An aspartate in a loop of the target, an FmdE family protein from Polaromonas, offers a negative charge to this nanobody binder. Everything said here about structure and binding is computed, not measured.

Target sequence: MRFKPFTSILALILGISTSVASTAQNLAVNSDRTHDEWIALGEAVHGGFGSHIALGIRIGQDALQRLDAKRREVNVKVTEGKNSPCACVADGIMIATSASPGQKSLVVAPKTEDATYMTMIEVTHKVNGATVSYQVPASSMEPLARMNPGTSPRQRLAMVFGMPAGQLFELTGAR

Starting binder sequence: DVQLQASGGGSVQAGGSLRLSCVASQNLDEFFSLGWYRQVPGSQRERVALIHKEVIIYAGSVEGRFTISRDNAKNSIYLQMNNLKPEDSAVYYCRAVNYGIYWGQGTQVTVSS

Structure prediction before any mutation:
């Protein structure tokens, strides 16, 4: 186990922390997966690796951390807004959470007529019912859509994983 | 800006008891998730107890021996630890979650045979 009590923990252990800071290091909830491993999973499941897959992975990791859930311990509902180009974020969430249609733990709901968001996501802990909700506005994907078509999976993943979470998605509920 | 202050750790012989406390700087109802976690050096933090509304989840290794509770008037959560075993020795952390994820500083629990 090469991880890293440091990334979220050693600094927190030694200090009185009035604010637990970085979520970017905490997104490595599954320490056994590198960037190349994430890409390989995307290619196996989705047939490719684009910015929507990387975004779905980030949302799924954030949800597991907030819910204190392990893989296979959540139900996921993904709803597309009117102008969503695809429900591809759902496959990234599937990869991160192991929620899947075959387990009946991942549902892609019918597309709505609401043009105010690209995607809405609800993740629910199977044991205690705790639920977090996310919204992906269309503006989050504009910088990523302007990337050159030849941009590699590694470059797309690095950009999405490097962006501040507030530029990608909004946590709209926690109940 | 959320602050969590954990206390109550110490040394005790096996079979003994300790009570950990964690005081939050905000009303506990502002969090949807409250819990206690522990970490042995070289290992990842593991959940000990988690409370969401009225549902409580315990780690299997502590169920029946540990009890999480809350006191909203004191903005505090507690972990009552009974029948302590050497394998319970760890640094214990409280955690609170709302739109942020907040950790208290650790408090050391040491159980000797």
């Amino acid at each position: 186990m090469r991880f890293k009590p440091f990334t979220s923990i050693l600094a927190l252990i030694l200090g009185i922390s009035t604010s637990v800071a970085s979520t970017a290091q905490n997104l490595a909830v599954n320490s056994d997966r590198t960037h190349d491993e994430w890409i390989a999973l995307g290619e196996a499941v989705h047939g490719g690796f684009g910015s929507h897959i990387a975004l779905g992975i980030r949302i799924g990791q954030d949800a597991l951390q907030r819910l204190d859930a392990k893989r296979r311990e959540v139900n996921v509902k993904v709803t597309e807004g009117k102008n969503s180009p695809c429900a591809c974020v759902a496959d990234g969430i599937m990869i991160a959470t192991s929620a899947s249609p075959g387990q009946k733990s991942l549902v892609v709901a019918p597309k709505t007529e609401d043009a105010t968001y690209m995607t809405m996501i609800e993740v629910t802990h199977k044991v205690n019912g705790a639920t977090v909700s996310y919204q992906v506005p269309a503006s989050s994907m504009e910088p990523l859509a302007r990337m050159n078509p030849g941009t590699s999976p590694r470059q797309r993943l690095a950009m999405v994983f490097g962006m501040p979470a507030g530029q990608l998605f909004e946590l709209t509920g926690a109940r | 800006d959320v602050q969590l202050q954990a206390s109550g750790g110490g040394s005790v012989q096996a079979g003994g008891s300790l009570r950990l406390s964690c005081v939050a700087s905000q009303n506990l109802d502002e969090f949807f998730s409250l819990g206690w976690y522990r970490q042995v050096p070289g290992s990842q933090r593991e959940r000990v107890a988690l409370i969401h509304k009225e549902v409580i989840i315990y780690a299997g290794s502590v169920e029946g021996r540990f009890t999480i509770s809350r006191d909203n008037a004191k903005n505090s959560i507690y972990l009552q630890m009974n029948n302590l075993k050497p394998e319970d020795s760890a640094v214990y952390y409280c955690r609170a979650v709302n739109y942020g994820i907040y950790w208290g500083q650790g408090t050391q629990v040491t159980v000797s045979s």

Residues are numbered sequentially along each chain, not by an antibody scheme. The aspartate, Asp68, hydrogen-bonds with the binder's framework Tyr37 and forms a salt bridge with its Arg47. Phe32 in CDR1 rests on the target's strand residues Ala130, Val132, Ala174 and Arg175. CDR2 gathers around the target's loop residue Asn128, while CDR3 reaches its helix at Gln65 and Arg66 and its strand from Leu171 to Gly173.

## Design 1

With S33L/V55I, the predicted association with the target improves. In CDR1, Ser33 has no steady partner, whereas Leu33 meets the target's Leu67 and Ala130. In CDR2, Ile55 lies against target Asn128 as valine does. The added nonpolar contact may explain the gain, though the pose also shifts. Both replacements carry forward.

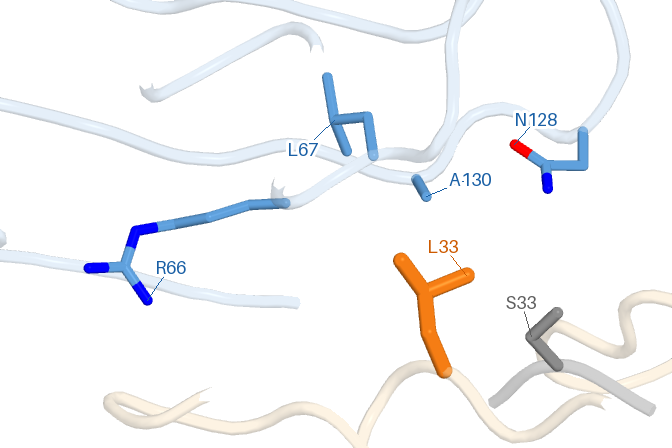
S33L, with the old side chain gray, the new one orange, and target Leu67 and Ala130 blue. Dashes in these pictures mark polar contacts in a single prediction; only those that persist from model to model count as bonds in the text.

## Design 2

L33S/I55R/R95I is predicted to render the binder far less sticky than design 1, and no reliable complex emerges. Serine likely gives up the contact with target Leu67. In CDR3, isoleucine cannot reproduce the hydrogen bonds from Arg95 to the target backbone at Gln65 and Arg66.

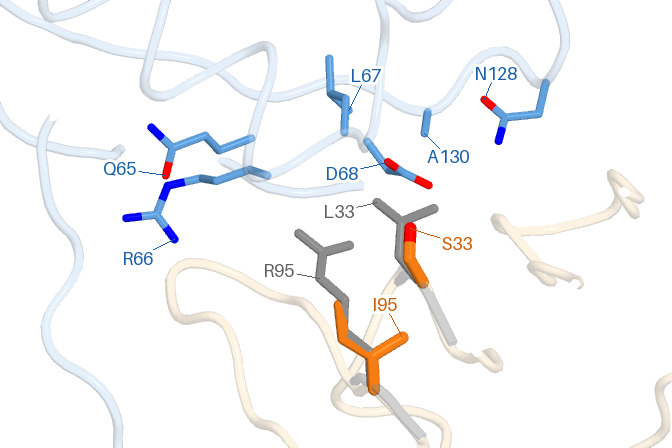
L33S/R95I laid onto the earlier pose, near target Gln65, Arg66 and Leu67.

## Design 3

L33W/I55Y greatly impairs modelled binding. Both replacements put large rings where aliphatic side chains meet the target's Leu67, Ala130 and Asn128. Crowding is plausible, but the binder's placement is too uncertain to show it.

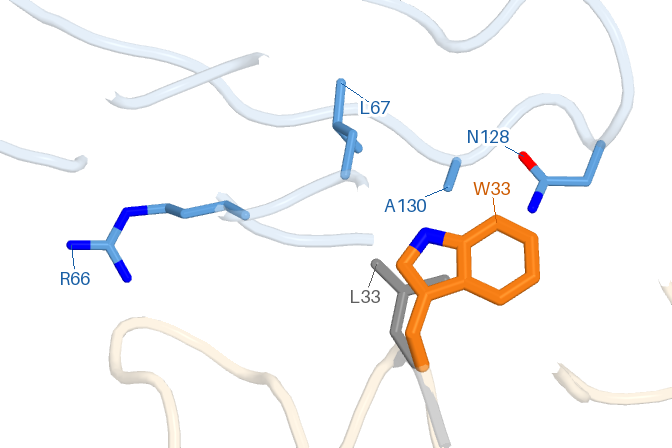
L33W overlaid on the earlier pose, beside target Leu67 and Ala130.

## Design 4

With F32D/L33M/L50I, the computed association deteriorates sharply, leaving no trustworthy pose. Aspartate brings a charge to where Phe32 covers the target's Leu67, Ala130 and Val132, and burying an unpaired charge is usually costly. The other replacements are chemically milder, but their effects cannot be separated.

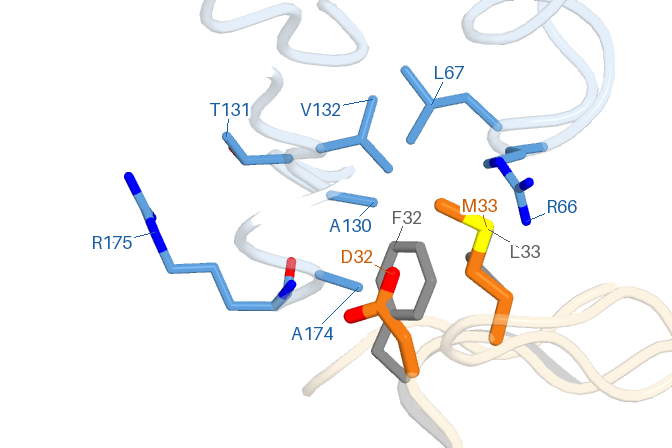
F32D/L33M on the earlier pose, near target Leu67, Ala130 and Val132.

## Design 5

F32Y/L33F/I55K is expected to make the binder much less sticky. It adds a hydroxyl and a second ring by the nonpolar patch around target Leu67, plus a charge by target Asn128. Without a dependable structure, any of these could be responsible.

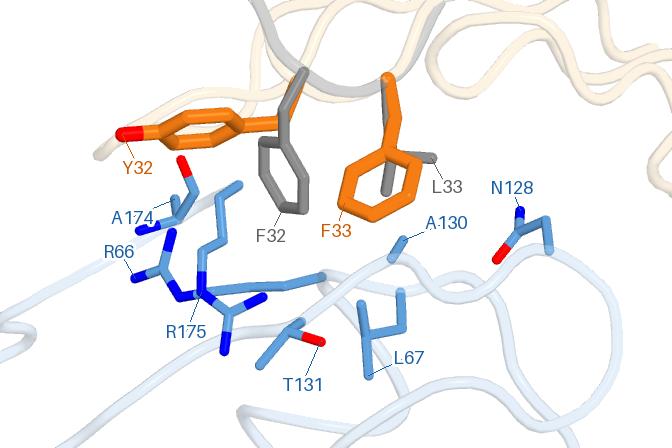
F32Y/L33F superimposed on the earlier pose, by target Leu67, Ala130 and Ala174.

## Design 6

F32G/Y99N severely weakens predicted binding, and the binder finds no clear position. Glycine removes the Phe32 side chain entirely, while asparagine offers much less surface than Tyr99, which in CDR3 lies along target Leu171 to Ala174. Packing probably suffers in both places.

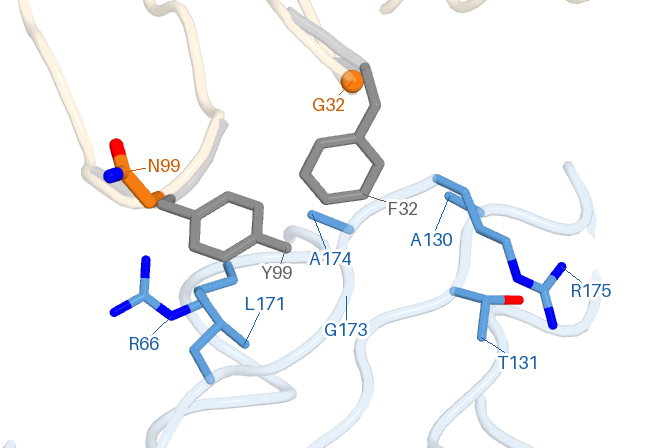
F32G/Y99N on the earlier pose, near target Ala130, Leu171 and Ala174.

## Design 7

With F32M/L33A, the modelled association seems to hold. The pose moves, yet Met32 reaches the same target residues as phenylalanine, suggesting that a flexible nonpolar chain can stand in for the ring. Ala33 loses leucine's contacts with target Leu67 and Ala130. Design 1 remains the best design so far.

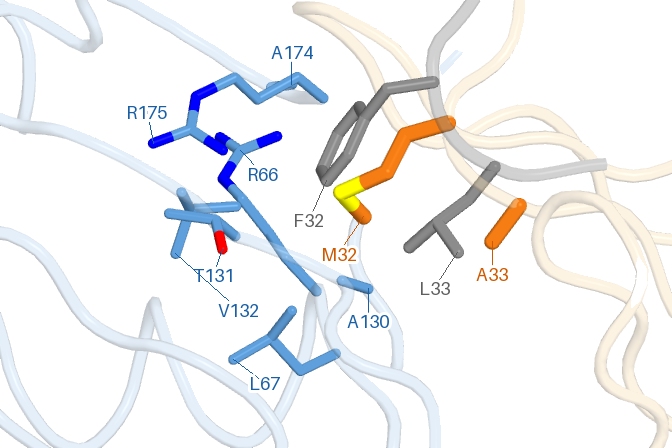
F32M/L33A beside target Leu67, Ala130, Val132 and Arg175.

## Design 8

F32Y/L33K/I101L leaves the binder far less sticky in the prediction, with no convincing pose. A hydroxyl and a charged lysine probably suit the surface at target Leu67 and Ala130 poorly. Leucine at 101 also reshapes the CDR3 side chain that touches target Arg66.

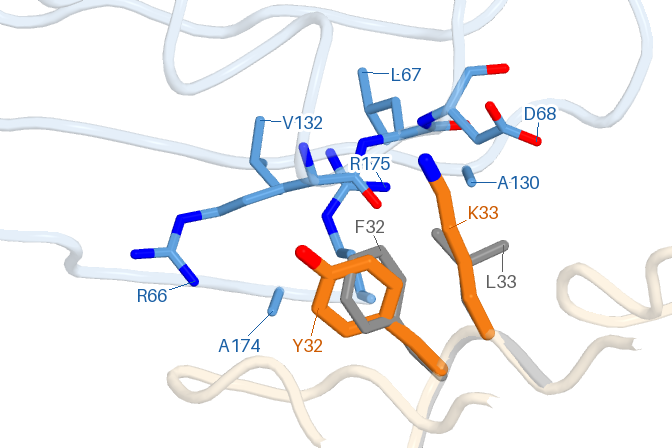
F32Y/L33K laid onto the earlier pose, near target Leu67, Asp68 and Ala130.

## Design 9

I55V/R95Y strongly impairs computed binding, and the placement becomes unreliable. Valine at 55 is already tolerated in the starting binder, so suspicion falls on R95Y. Tyrosine lacks the flexible, charged side chain with which arginine donates hydrogen bonds to the backbone of the target's helix.

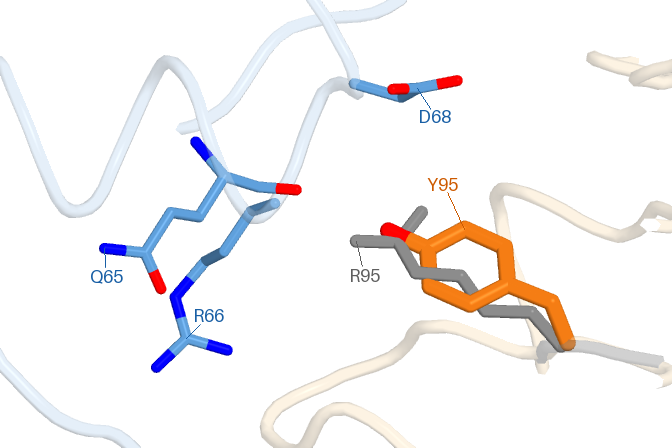
R95Y overlaid on the earlier pose, by target Gln65, Arg66 and Asp68.

## Design 10

With H52M/N98W, the predicted association falls steeply, and no credible complex forms. In CDR2, His52 hydrogen-bonds to the target backbone at Asn128 and Arg175, a role methionine cannot fill. Tryptophan may also be too bulky where the binder's Asn98 only grazes the target.

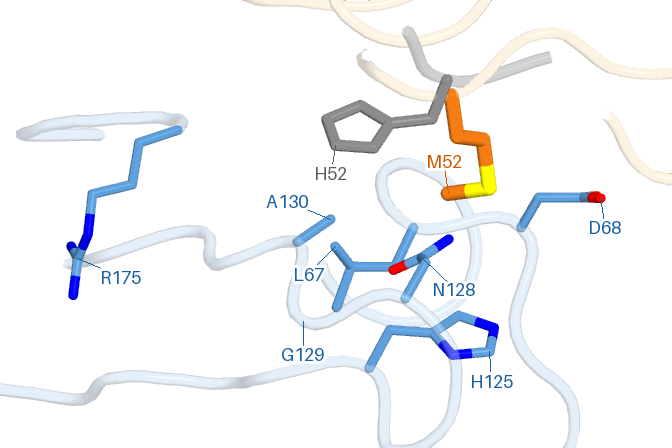
H52M near target Asn128, Ala130 and Arg175.

## Design 11

H52Q/Y99Q is modelled as making the binder much less sticky, with its position unresolved. Glutamine can form hydrogen bonds, so polarity alone seems insufficient. It may miss histidine's geometry at target Asn128, tyrosine's broad contact along the Leu171 strand, or both.

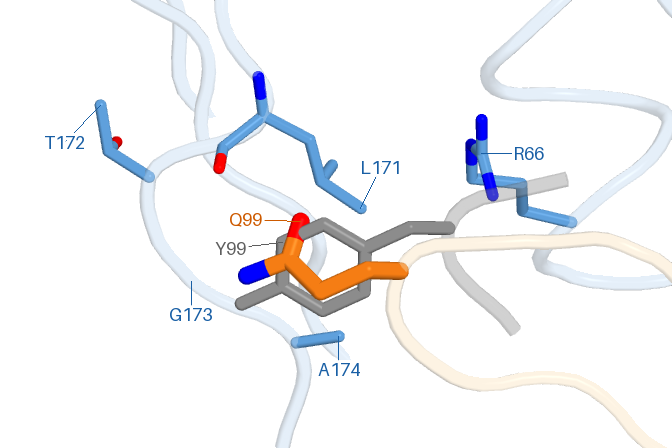
Y99Q beside target Leu171, Thr172 and Gly173.

## Design 12

L50I/R95M greatly reduces expected binding and yields no reliable pose. In CDR2, Leu50 only brushes the target, although isoleucine's branching could still matter. Methionine keeps much of Arg95's length but cannot donate its hydrogen bonds to target Gln65 and Arg66, which seems the likelier cause.

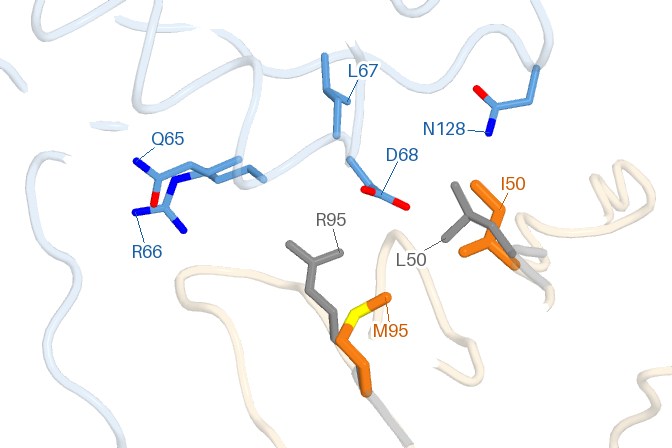
L50I/R95M on the earlier pose, near target Gln65, Arg66 and Asp68.

## Design 13

With F32M/L33M/H52R, the computed association improves over design 1. Met32 keeps phenylalanine's partners, and Met33 retains target Leu67 but leaves Ala130. Arg52 preserves the hydrogen bond to the target's Asn128 backbone, gaining contact with Gly129 and losing Arg175.

As the pose shifts, binder Leu50 settles against target Asp68, and Tyr99 leaves target Ala174. Longer, flexible side chains may fit this surface better, but none can take the credit alone. This becomes the best design so far.

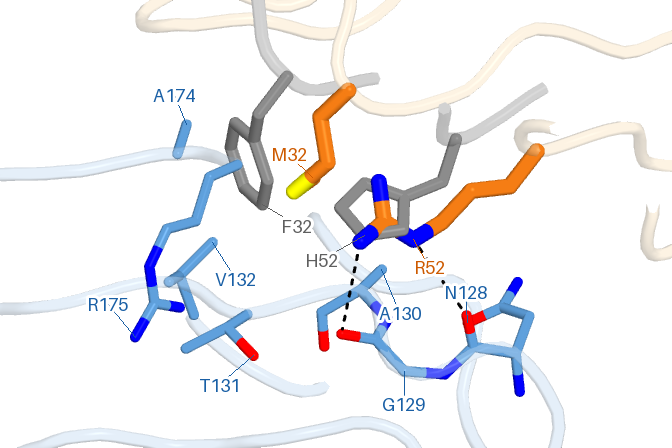
F32M/H52R by target Asn128, Gly129, Ala130 and Val132.

## Design 14

L50N/Y102W is predicted to render the binder stickier still. Where Leu50 merely leans on target Asp68, Asn50 hydrogen-bonds to it, plausibly a better match for a charged residue. In CDR3, Trp102 just brushes target Gln25, while Tyr102 has no steady contact. The new bond is the likelier explanation, though it is not isolated. Both replacements carry forward.

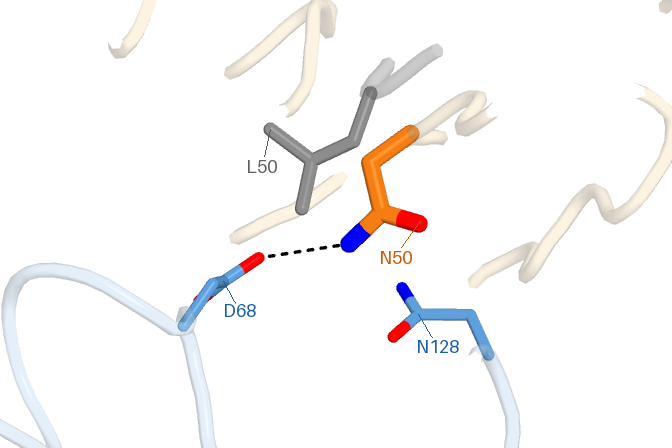
L50N beside target Asp68 and Asn128.

## Design 15

R52Y/R95S badly impairs modelled binding relative to design 14, leaving the pose uncertain. In that design, Arg52 hydrogen-bonds to the target backbone at both Asn128 and Arg175, and Arg95 does so at Gln65. Rigid tyrosine and short serine probably cannot preserve these links.

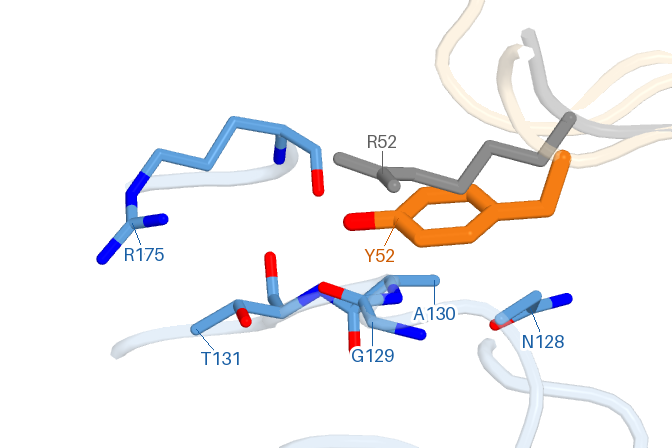
R52Y laid onto the earlier pose, near target Asn128, Gly129 and Arg175.

## Design 16

With M33L/I57S/Y99L, the predicted association seems to hold. Leu33 only skims target Leu67, against which methionine sits, and Ser57 in CDR2 loses isoleucine's contacts with target Val127 and Asn128. Leu99 still covers target Leu171 and Gly173, but without Tyr99's hydrogen bonds. The contacts do not explain why these losses cost so little. The replacements are not kept.

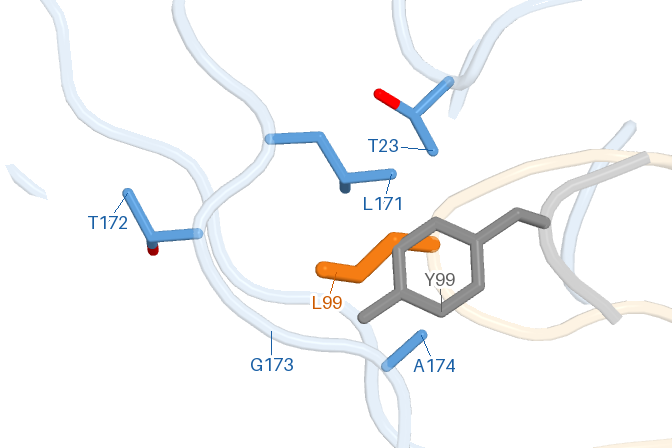
Y99L near target Leu171, Thr172 and Gly173.

## What the target wants

The best design overall is design 14, which carries F32M/S33M/L50N/H52R/V55I/Y102W and is predicted to bind far better than the starting binder.

Final sequence: DVQLQASGGGSVQAGGSLRLSCVASQNLDEFMMLGWYRQVPGSQRERVANIRKEIIIYAGSVEGRFTISRDNAKNSIYLQMNNLKPEDSAVYYCRAVNYGIWWGQGTQVTVSS

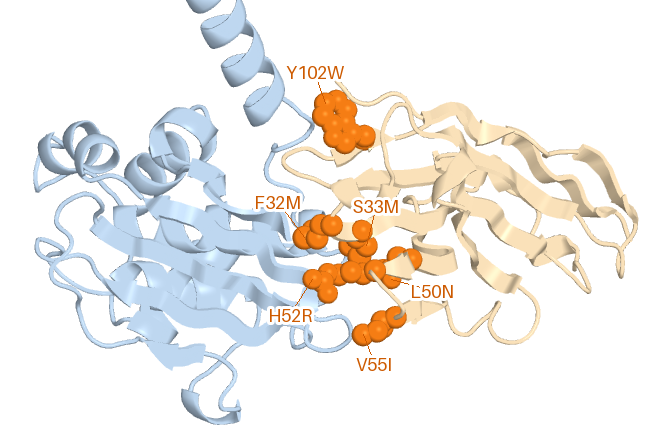
The whole final complex, with the target pale blue, the binder pale orange and the side chains that differ from the start as orange spheres.

The predictions favor nonpolar side chains over the target's Leu67 and Ala130: methionine or phenylalanine at binder position 32, and methionine or leucine at 33, where alanine is also tolerated. Around target Asp68 they favor polar partners, namely Asn50 alongside Tyr37 and Arg47, though those two are never varied. The target backbone appears to want hydrogen-bond donors of suitable shape, with arginine at 95 and arginine or histidine at 52. Against the target's Leu171 strand, position 99 accepts tyrosine or leucine.

The predictions argue against replacing Arg95, since every design lacking it fares far worse. They also disfavor aspartate, glycine or tyrosine at 32, aromatic or positively charged residues at 33 and 55, and amide side chains at 99. Because the replacements always come in combination, each of these preferences remains an inference.